The target is a YhbY family RNA-binding protein from Gammaproteobacteria.

Target sequence: MNLTEKHKKQLRKLGHSLKPVVIIAGQGLKETVIDATNEALDAHELIKIRLRAGDRDERKQILESLTEQTAATLVGQIGFTALLFRRNRKKPKIDFAKRS

Starting antibody Fv, numbered sequentially along each chain (H: marks heavy, L: light, and target residues carry no prefix): VH: EVKLHQSGAELVNPGASVKISCKAPGYTNTLIAFEWVKQRPGHGLEWIGEIYQGYGTTNYNEKFKDKATFTADTSSNTAYMQLSSLTSDDSAVYYCAKGAKYYWGQGTTVTVSS VL: DIELTQSPSSMYASLGERVTITCKASQDISSYFNWFQQKPGKSPKTLIYHSDYLMDGVPSRFSGSGSGQDYSLIISSLEFEDMGIYYCLQRRRSSATFGGGTKLELK

Modelled complex:
């Protein structure tokens, strides 16, 4: 899904107060982490991830692998947290048209 | 860039080993797997396995666990597959691919002489 | 071990026709699923990843659908360049399985 910069800004605003629902520890991306991320994206579309691994470059590599495997979009990252978005085409949750 | 480059064709004797390389220039992420796939002439695709070089993790299709061995050189973004104890059944085109999206290499033909 | 049953194994279709190819998994694979096209003498090419996401440069007449165990590749209006063999792949549980392939030939 291709998100506009306007939509990404809206998602970052919505995501600011979210609690992390997936935590990625030092052993990286096991399949259980991928499964949990997919389930959370299906349930919420917009989720917050907390990374407990490595330096900045390692965190970037983890997020690239995660988003590739889940087909999610990285919409924001600050330090050890990241916001991921994936549209649930069967049951959309977030309405862009009404609340900018 | 998404182009993977594999080593050239091999003509080998039965019982020998061969090592196929797969380079992924510009793909520096070691947490994205290299995939290996076999295709015999006139047949479908068979998954051989994968390697995550940054984690040191390998996953093999059970059918190939005694046939194939994966290694990688992180500094050159190159994955390797060694095939051992070659027989005529190992004559095939071998593909590498990278990532869950499967960016494919061009294939390496291995021919085991009778 | 997750099995994929791909159907049909071969088919003929006319230009402009809607084509549907299906894969059924032996257990839930939760959209860990790709579609590929292979032309004679060429490497496979990824068309669709994660069940319904189109790869860049793939024509919009291609689409994917499905979830759980049942997945489909759809070509909305067949073109001559679409002839070839199509394969599905499941990639769940640190393993992968290809479907048996579908040879698509022009009628």
């Amino acid at each position: 899904m291709n998100l506009t910069e306007k939509h990404k800004k809206q998602l970052r605003k919505l995501g600011h107060s979210l609690k992390p629902v997936v935590i990625i520890a030092g052993q990286g991306l096991k399949e259980t982490v991928i499964d949990a991320t997919n389930e959370a994206l299906d349930a919420h579309e917009l989720i917050k991830i907390r990374l407990r691994a490595g330096d900045r470059d390692e965190r970037k590599q983890i997020l690239e692998s995660l988003t590739e495997q889940t087909a999610a979009t990285l919409v924001g990252q600050i330090g050890f947290t990241a916001l991921l978005f994936r549209r649930n085409r069967k049951k959309p949750k977030i309405d862009f048209a009404k609340r900018s | 860039e998404v182009k993977l480059h594999q080593s050239g064709a091999e003509l080998v004797n039965p019982g020998a080993s061969v090592k196929i390389s797969c380079k992924a220039p510009g793909y520096t992420n070691t947490l994205i797997a290299f995939e290996w796939v076999k295709q015999r002439p006139g047949h479908g695709l068979e998954w051989i396995g994968e390697i995550y070089q940054g984690y040191g993790t390998t996953n093999y299709n059970e059918k190939f666990k005694d046939k194939a061995t994966f290694t990688a050189d992180t500094s050159s973004n190159t994955a390797y597959m060694q095939l051992s104890s070659l027989t005529s059944d190992d004559s095939a085109v071998y593909y590498c691919a990278k990532g869950a999206k499967y960016y494919w290499g061009q294939g390496t033909t291995v021919t085991v002489s009778s | 071990d997750i099995e994929l049953t791909q159907s049909p194994s071969s088919m003929y279709a006319s230009l402009g026709e809607r084509v549907t190819i299906t894969c059924k998994a032996s257990q839930d694979i939760s959209s860990y699923f790709n579609w590929f096209q292979q032309k004679p003498g060429k490497s496979p090419k990824t068309l669709i990843y994660h069940s319904d996401y189109l790869m860049d440069g793939v024509p919009s007449r291609f689409s994917g659908s499905g979830s759980g165990q049942d997945y489909s590749l759809i070509i909305s209006s067949l073109e001559f360049e679409d002839m070839g063999i199509y394969y599905c792949l499941q990639r769940r549980r640190s393993s992968a399985t290809f479907g048996g392939g579908t040879k698509l030939e022009l009628k």

Every structure and binding outcome described here is a computational prediction, not a measurement.

Computed for H:Leu31→Ile: weaker binding to the target than the starting design. In CDR-H1, the leucine rests against the helical target residues Gln61 and Ile62, while its backbone hydrogen-bonds to Ser65. Isoleucine lies against the same residues but loses the hydrogen bond. Its branch sits closer to the main chain, which may shift the backbone away from Ser65. New contacts elsewhere do not compensate: H:Tyr27 hydrogen-bonds to Glu68, H:Tyr55 meets Gln27, and H:Ala100 settles against Glu68. The starting design remains the incumbent.

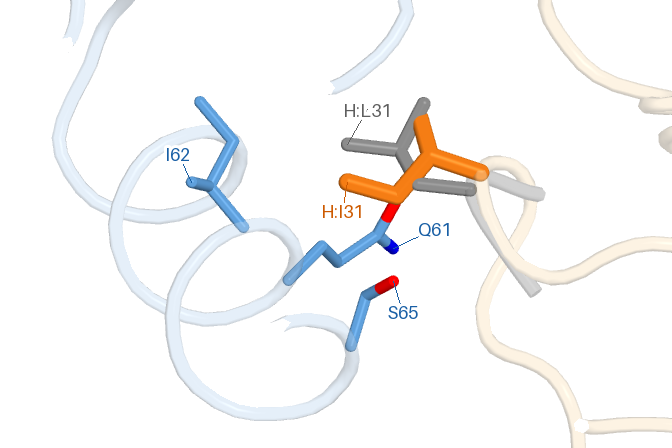
H:Leu31→Ile beside target Gln61, Ile62 and Ser65, with the old side chain in gray, the new one in orange and target residues in blue. Dashes in these pictures mark polar contacts in a single prediction; the description keeps to bonds found in a majority of the models.

Binding-wise, the H:Asn29→Asp variant is predicted to be severely impaired. This CDR-H1 asparagine lies against Gln61 and hydrogen-bonds to that residue's backbone and to Glu64. With aspartate, the model finds no reliable placement for the antibody, so there are no new contacts to inspect. Aspartate has nearly the same shape, but its side chain cannot donate a hydrogen bond and would bring negative charge close to Glu64. Either could contribute, and the change is discarded.

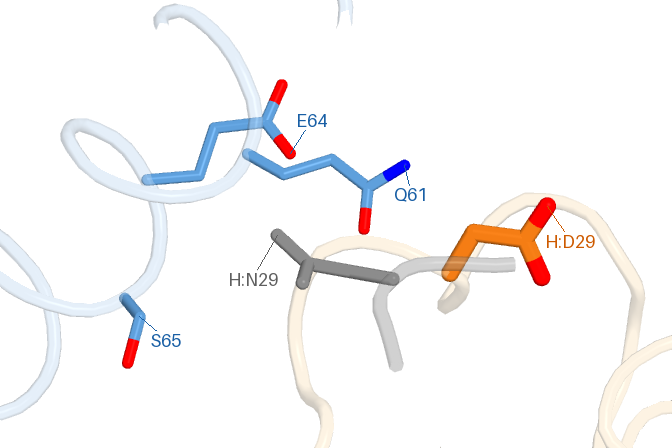
H:Asn29→Asp laid onto the earlier design's pose, with target Gln61, Glu64 and Ser65.

The H:Asn29→Glu variant is one to drop, as it is expected to bind the target far worse. The asparagine's contacts with Gln61 and Glu64 again give way to a complex too uncertain to interpret. Glutamate reaches farther than aspartate but is just as poor a donor, which suggests that extra length cannot replace the amide.

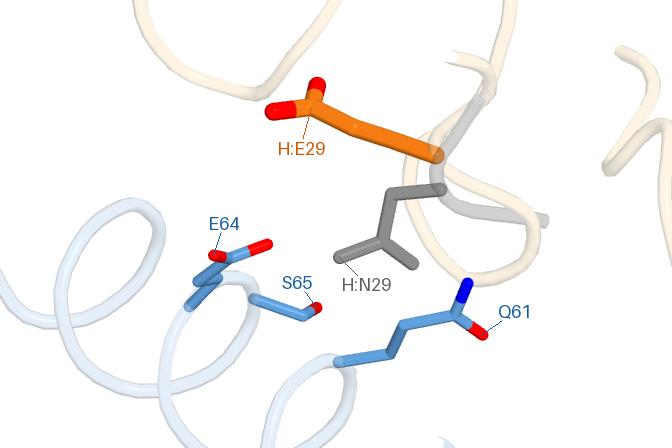
H:Asn29→Glu with target Gln61, Glu64 and Ser65.

The model suggests that H:Leu31→Tyr leaves affinity for the target higher than before. Tyrosine preserves the leucine's packing against Gln61 and Ile62, along with the backbone hydrogen bond to Ser65 that isoleucine loses. It also reaches along the helix to Glu58, touching it and forming a hydrogen bond. A ring tipped with a hydroxyl seems well suited to this partly nonpolar, partly polar surface. The bond from H:Tyr27 to Glu68 appears too, but it also accompanies isoleucine and is unlikely to explain the gain alone. This design becomes the incumbent.

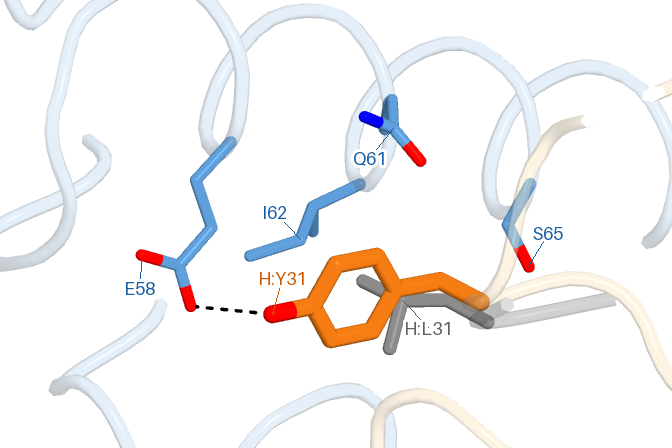
H:Leu31→Tyr with target Glu58, Gln61, Ile62 and Ser65.

If the new incumbent undergoes H:Asn29→Met, its complex with the target is predicted to form much less readily. Methionine cannot reproduce the asparagine's hydrogen bonds to the Gln61 backbone and Glu64, and no dependable binding geometry emerges. Because methionine is neutral, charge repulsion cannot account for every loss at this position. The missing amide is the likelier common cause, and the asparagine stays.

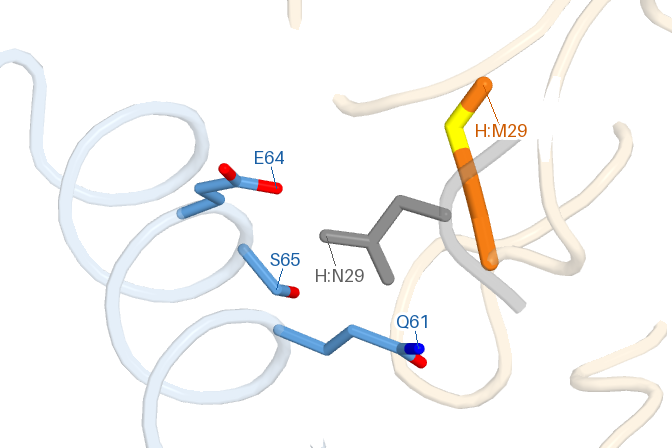
H:Asn29→Met with target Gln61, Glu64 and Ser65.

Computed for H:Tyr102→Phe: essentially unaltered binding to the target. This CDR-H3 position makes no consistent contact with the target as either residue. The change keeps the ring and removes a hydroxyl that apparently has no job at the interface. The incumbent retains tyrosine.

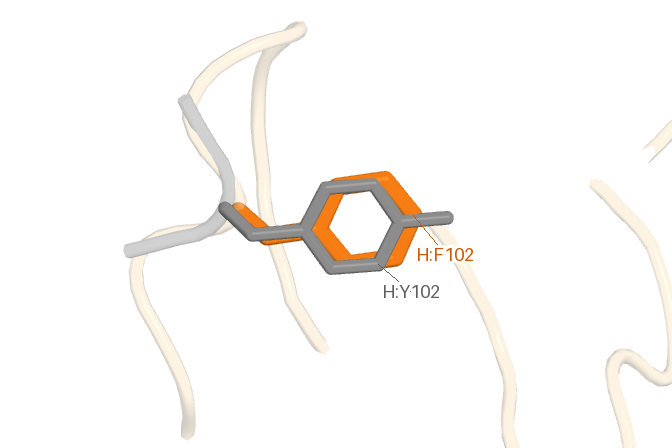
H:Tyr102→Phe, with no target residue close enough to be drawn.

In modelled binding, the L:Tyr53→Ile variant is impaired. The CDR-L2 tyrosine lies against Ala71, Arg86 and Arg89 in the target's loops, whereas isoleucine only grazes Ala71. Nearby, L:His50 also loses its contact with Thr70. A broad aromatic ring offers a good surface for long arginine side chains, and the shorter, branched isoleucine probably cannot span this patch. The change is not kept.

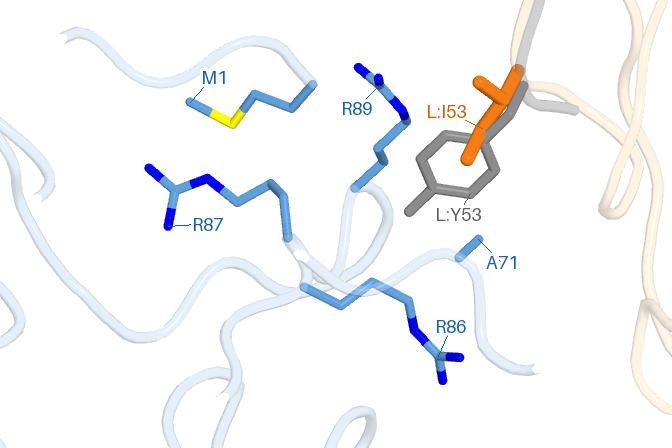
L:Tyr53→Ile with target Met1, Ala71, Arg86, Arg87 and Arg89.

The H:Lys101→Arg variant shows no real gain or loss in predicted binding. In CDR-H3, the lysine leans on Glu68. Arginine keeps that contact and adds a hydrogen bond to Glu68 through its backbone, while H:Tyr27 loses its own bond to that glutamate. These effects may offset each other, or both may be minor. Neither basic side chain forms a salt bridge here, and the incumbent keeps lysine.

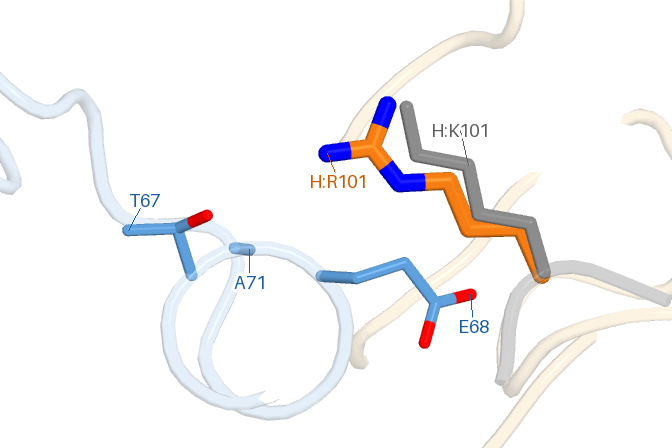
H:Lys101→Arg with target Thr67, Glu68 and Ala71.

The model suggests that H:Asn29→Asp, now made with H:Tyr31 in place, leaves affinity far lower than the incumbent's. As before, replacing the amide that bonds to the Gln61 backbone and Glu64 leaves the antibody without a credible docked position. The added contacts of H:Tyr31 apparently cannot make up for it, so the incumbent stands.

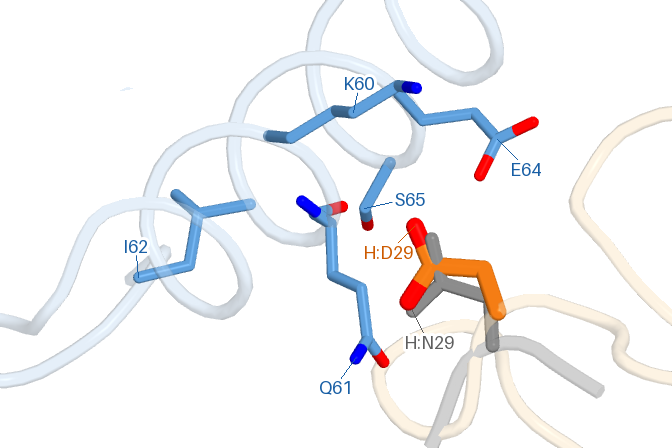
H:Asn29→Asp laid onto the earlier design's pose, with target Lys60, Gln61, Ile62, Glu64 and Ser65.

After H:Tyr27→Leu, the predicted interaction is largely undisturbed. The CDR-H1 tyrosine hydrogen-bonds to Glu68, while leucine has no lasting contact with the target. That bond therefore seems to contribute little, as often happens when water can satisfy the same polar groups. Leucine offers no advantage and is not carried forward.

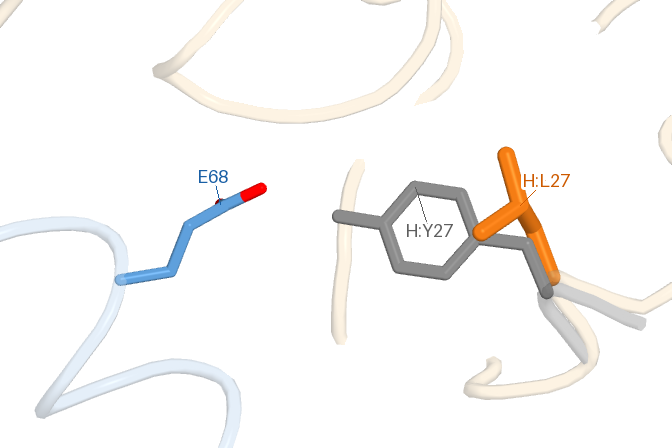
H:Tyr27→Leu with target Glu68.

If the binder undergoes H:Asn29→Ile, the complex is expected to form far less readily. Isoleucine is close to asparagine in size but has no polar side-chain group to offer the Gln61 backbone or Glu64, and the model cannot settle on a binding mode. Acidic and hydrophobic replacements fare similarly, which points to a need for asparagine's compact, hydrogen-donating amide. The change is rejected.

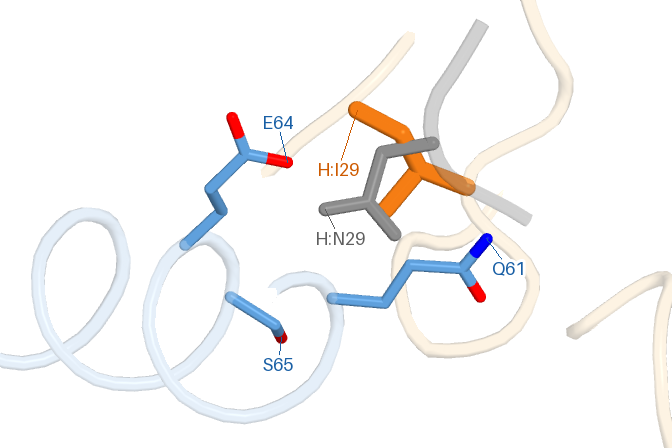
H:Asn29→Ile with target Gln61, Glu64 and Ser65.

Computed for H:Ile32→Val: about the same binding to the target. Isoleucine at this CDR-H1 position sits against Ser65, and valine does likewise despite being a carbon smaller. The extra bulk appears unnecessary, but removing it gains nothing, so isoleucine remains.

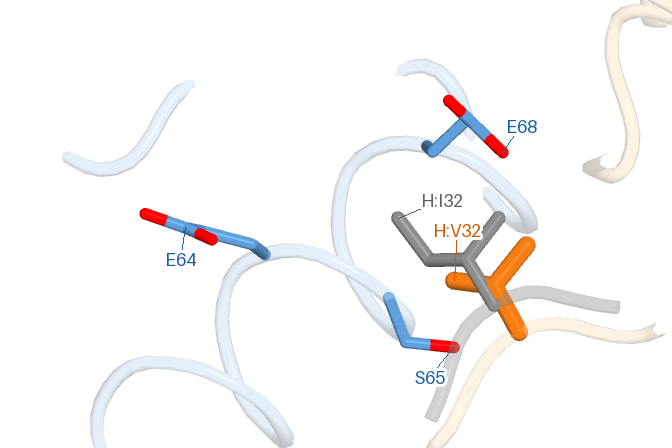
H:Ile32→Val with target Glu64, Ser65 and Glu68.

Binding-wise, the L:Tyr32→Lys variant is predicted to be improved. The CDR-L1 tyrosine rests against Ile34 and hydrogen-bonds to Asn38 and to both the backbone and side chain of Asp35. Lysine exchanges all of this for salt bridges with Glu31 and Asp35. These acidic residues lie about a helical turn apart, where a flexible, positively charged side chain can reach both. Matching their charge is plausibly worth more than the tyrosine's packing and neutral hydrogen bonds. The change joins H:Tyr31 in the incumbent.

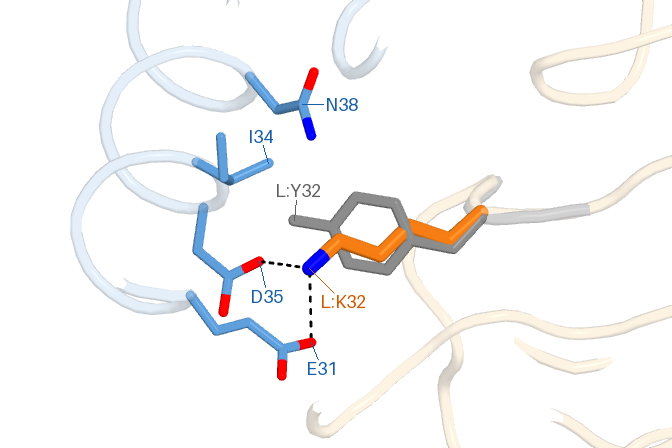
L:Tyr32→Lys with target Glu31, Ile34, Asp35 and Asn38.

The H:Ile32→Asn variant comes out roughly level with that incumbent in computed affinity. Asparagine replaces the packing against Ser65 with a hydrogen bond to it. Other hydrogen bonds appear from the H:Lys101 backbone to Glu68, from L:His50 to Asn38 and from L:Ser94 to Glu31, while H:Asn29 loses its bond to Glu64. The gains may balance that loss, or the Glu64 bond may be only part of what makes H:Asn29 valuable. The change is not adopted.

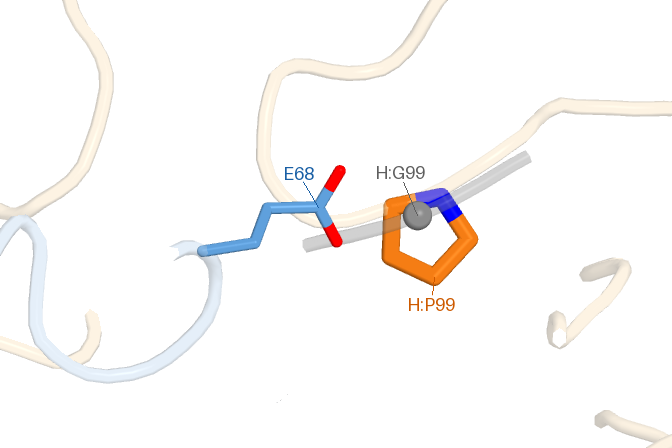
H:Gly99→Pro laid onto the earlier design's pose, with target Glu68.



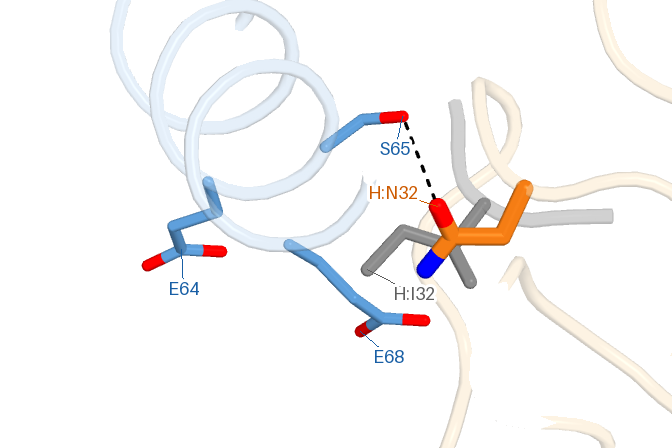
H:Ile32→Asn with target Glu64, Ser65 and Glu68.

Due to H:Gly99→Pro, tried on the same incumbent just before H:Ile32→Asn, the predicted interaction is badly undermined. The CDR-H3 glycine only brushes Glu68, so its contacts do not explain why the proline variant has no reliable placement. Proline restricts the backbone and may distort the loop that presents H:Ala100 and H:Lys101 to the target. Glycine stays.

The best design overall carries H:Leu31→Tyr/L:Tyr32→Lys. It is predicted to bind far better than the starting design, with moderate confidence in the modelled interface.

Final sequence: VH: EVKLHQSGAELVNPGASVKISCKAPGYTNTYIAFEWVKQRPGHGLEWIGEIYQGYGTTNYNEKFKDKATFTADTSSNTAYMQLSSLTSDDSAVYYCAKGAKYYWGQGTTVTVSS VL: DIELTQSPSSMYASLGERVTITCKASQDISSKFNWFQQKPGKSPKTLIYHSDYLMDGVPSRFSGSGSGQDYSLIISSLEFEDMGIYYCLQRRRSSATFGGGTKLELK

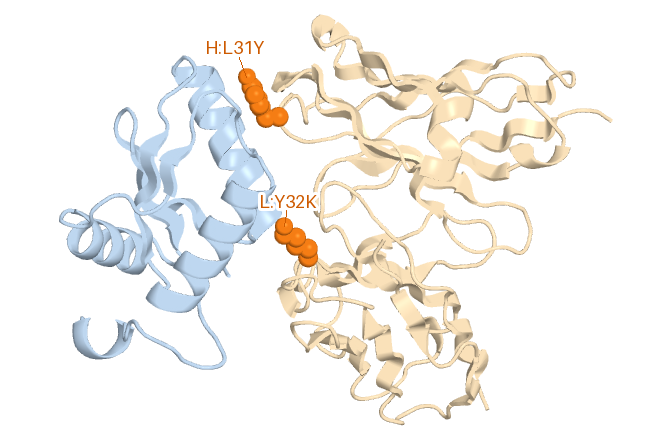
The whole final complex, with the target in pale blue, the binder in pale orange and the side chains of H:Tyr31 and L:Lys32 as orange spheres.

The predictions favor a binder that lays CDR-H1 along the target's helical surface from Glu58 to Ser65. H:Asn29 supplies a small amide for Gln61 and Glu64, and H:Tyr31 supplies a ring and hydroxyl that extend to Glu58 while preserving the backbone bond to Ser65. On the light chain, they favor positive charge facing Glu31 and Asp35, from L:Lys32 alongside L:Arg92, and a broad aromatic side chain at L:Tyr53 against Ala71, Arg86 and Arg89. Other contacts, including H:Tyr55 with Gly28 and Leu29 and the salt bridge from L:Asp52 to Arg89, persist in the models but remain untested.

The changes tried at H:Tyr27, H:Ile32, H:Lys101 and H:Tyr102 make little predicted difference. The models disfavor acidic or hydrophobic replacements for H:Asn29, isoleucine in place of H:Leu31 or L:Tyr53, and proline in place of H:Gly99.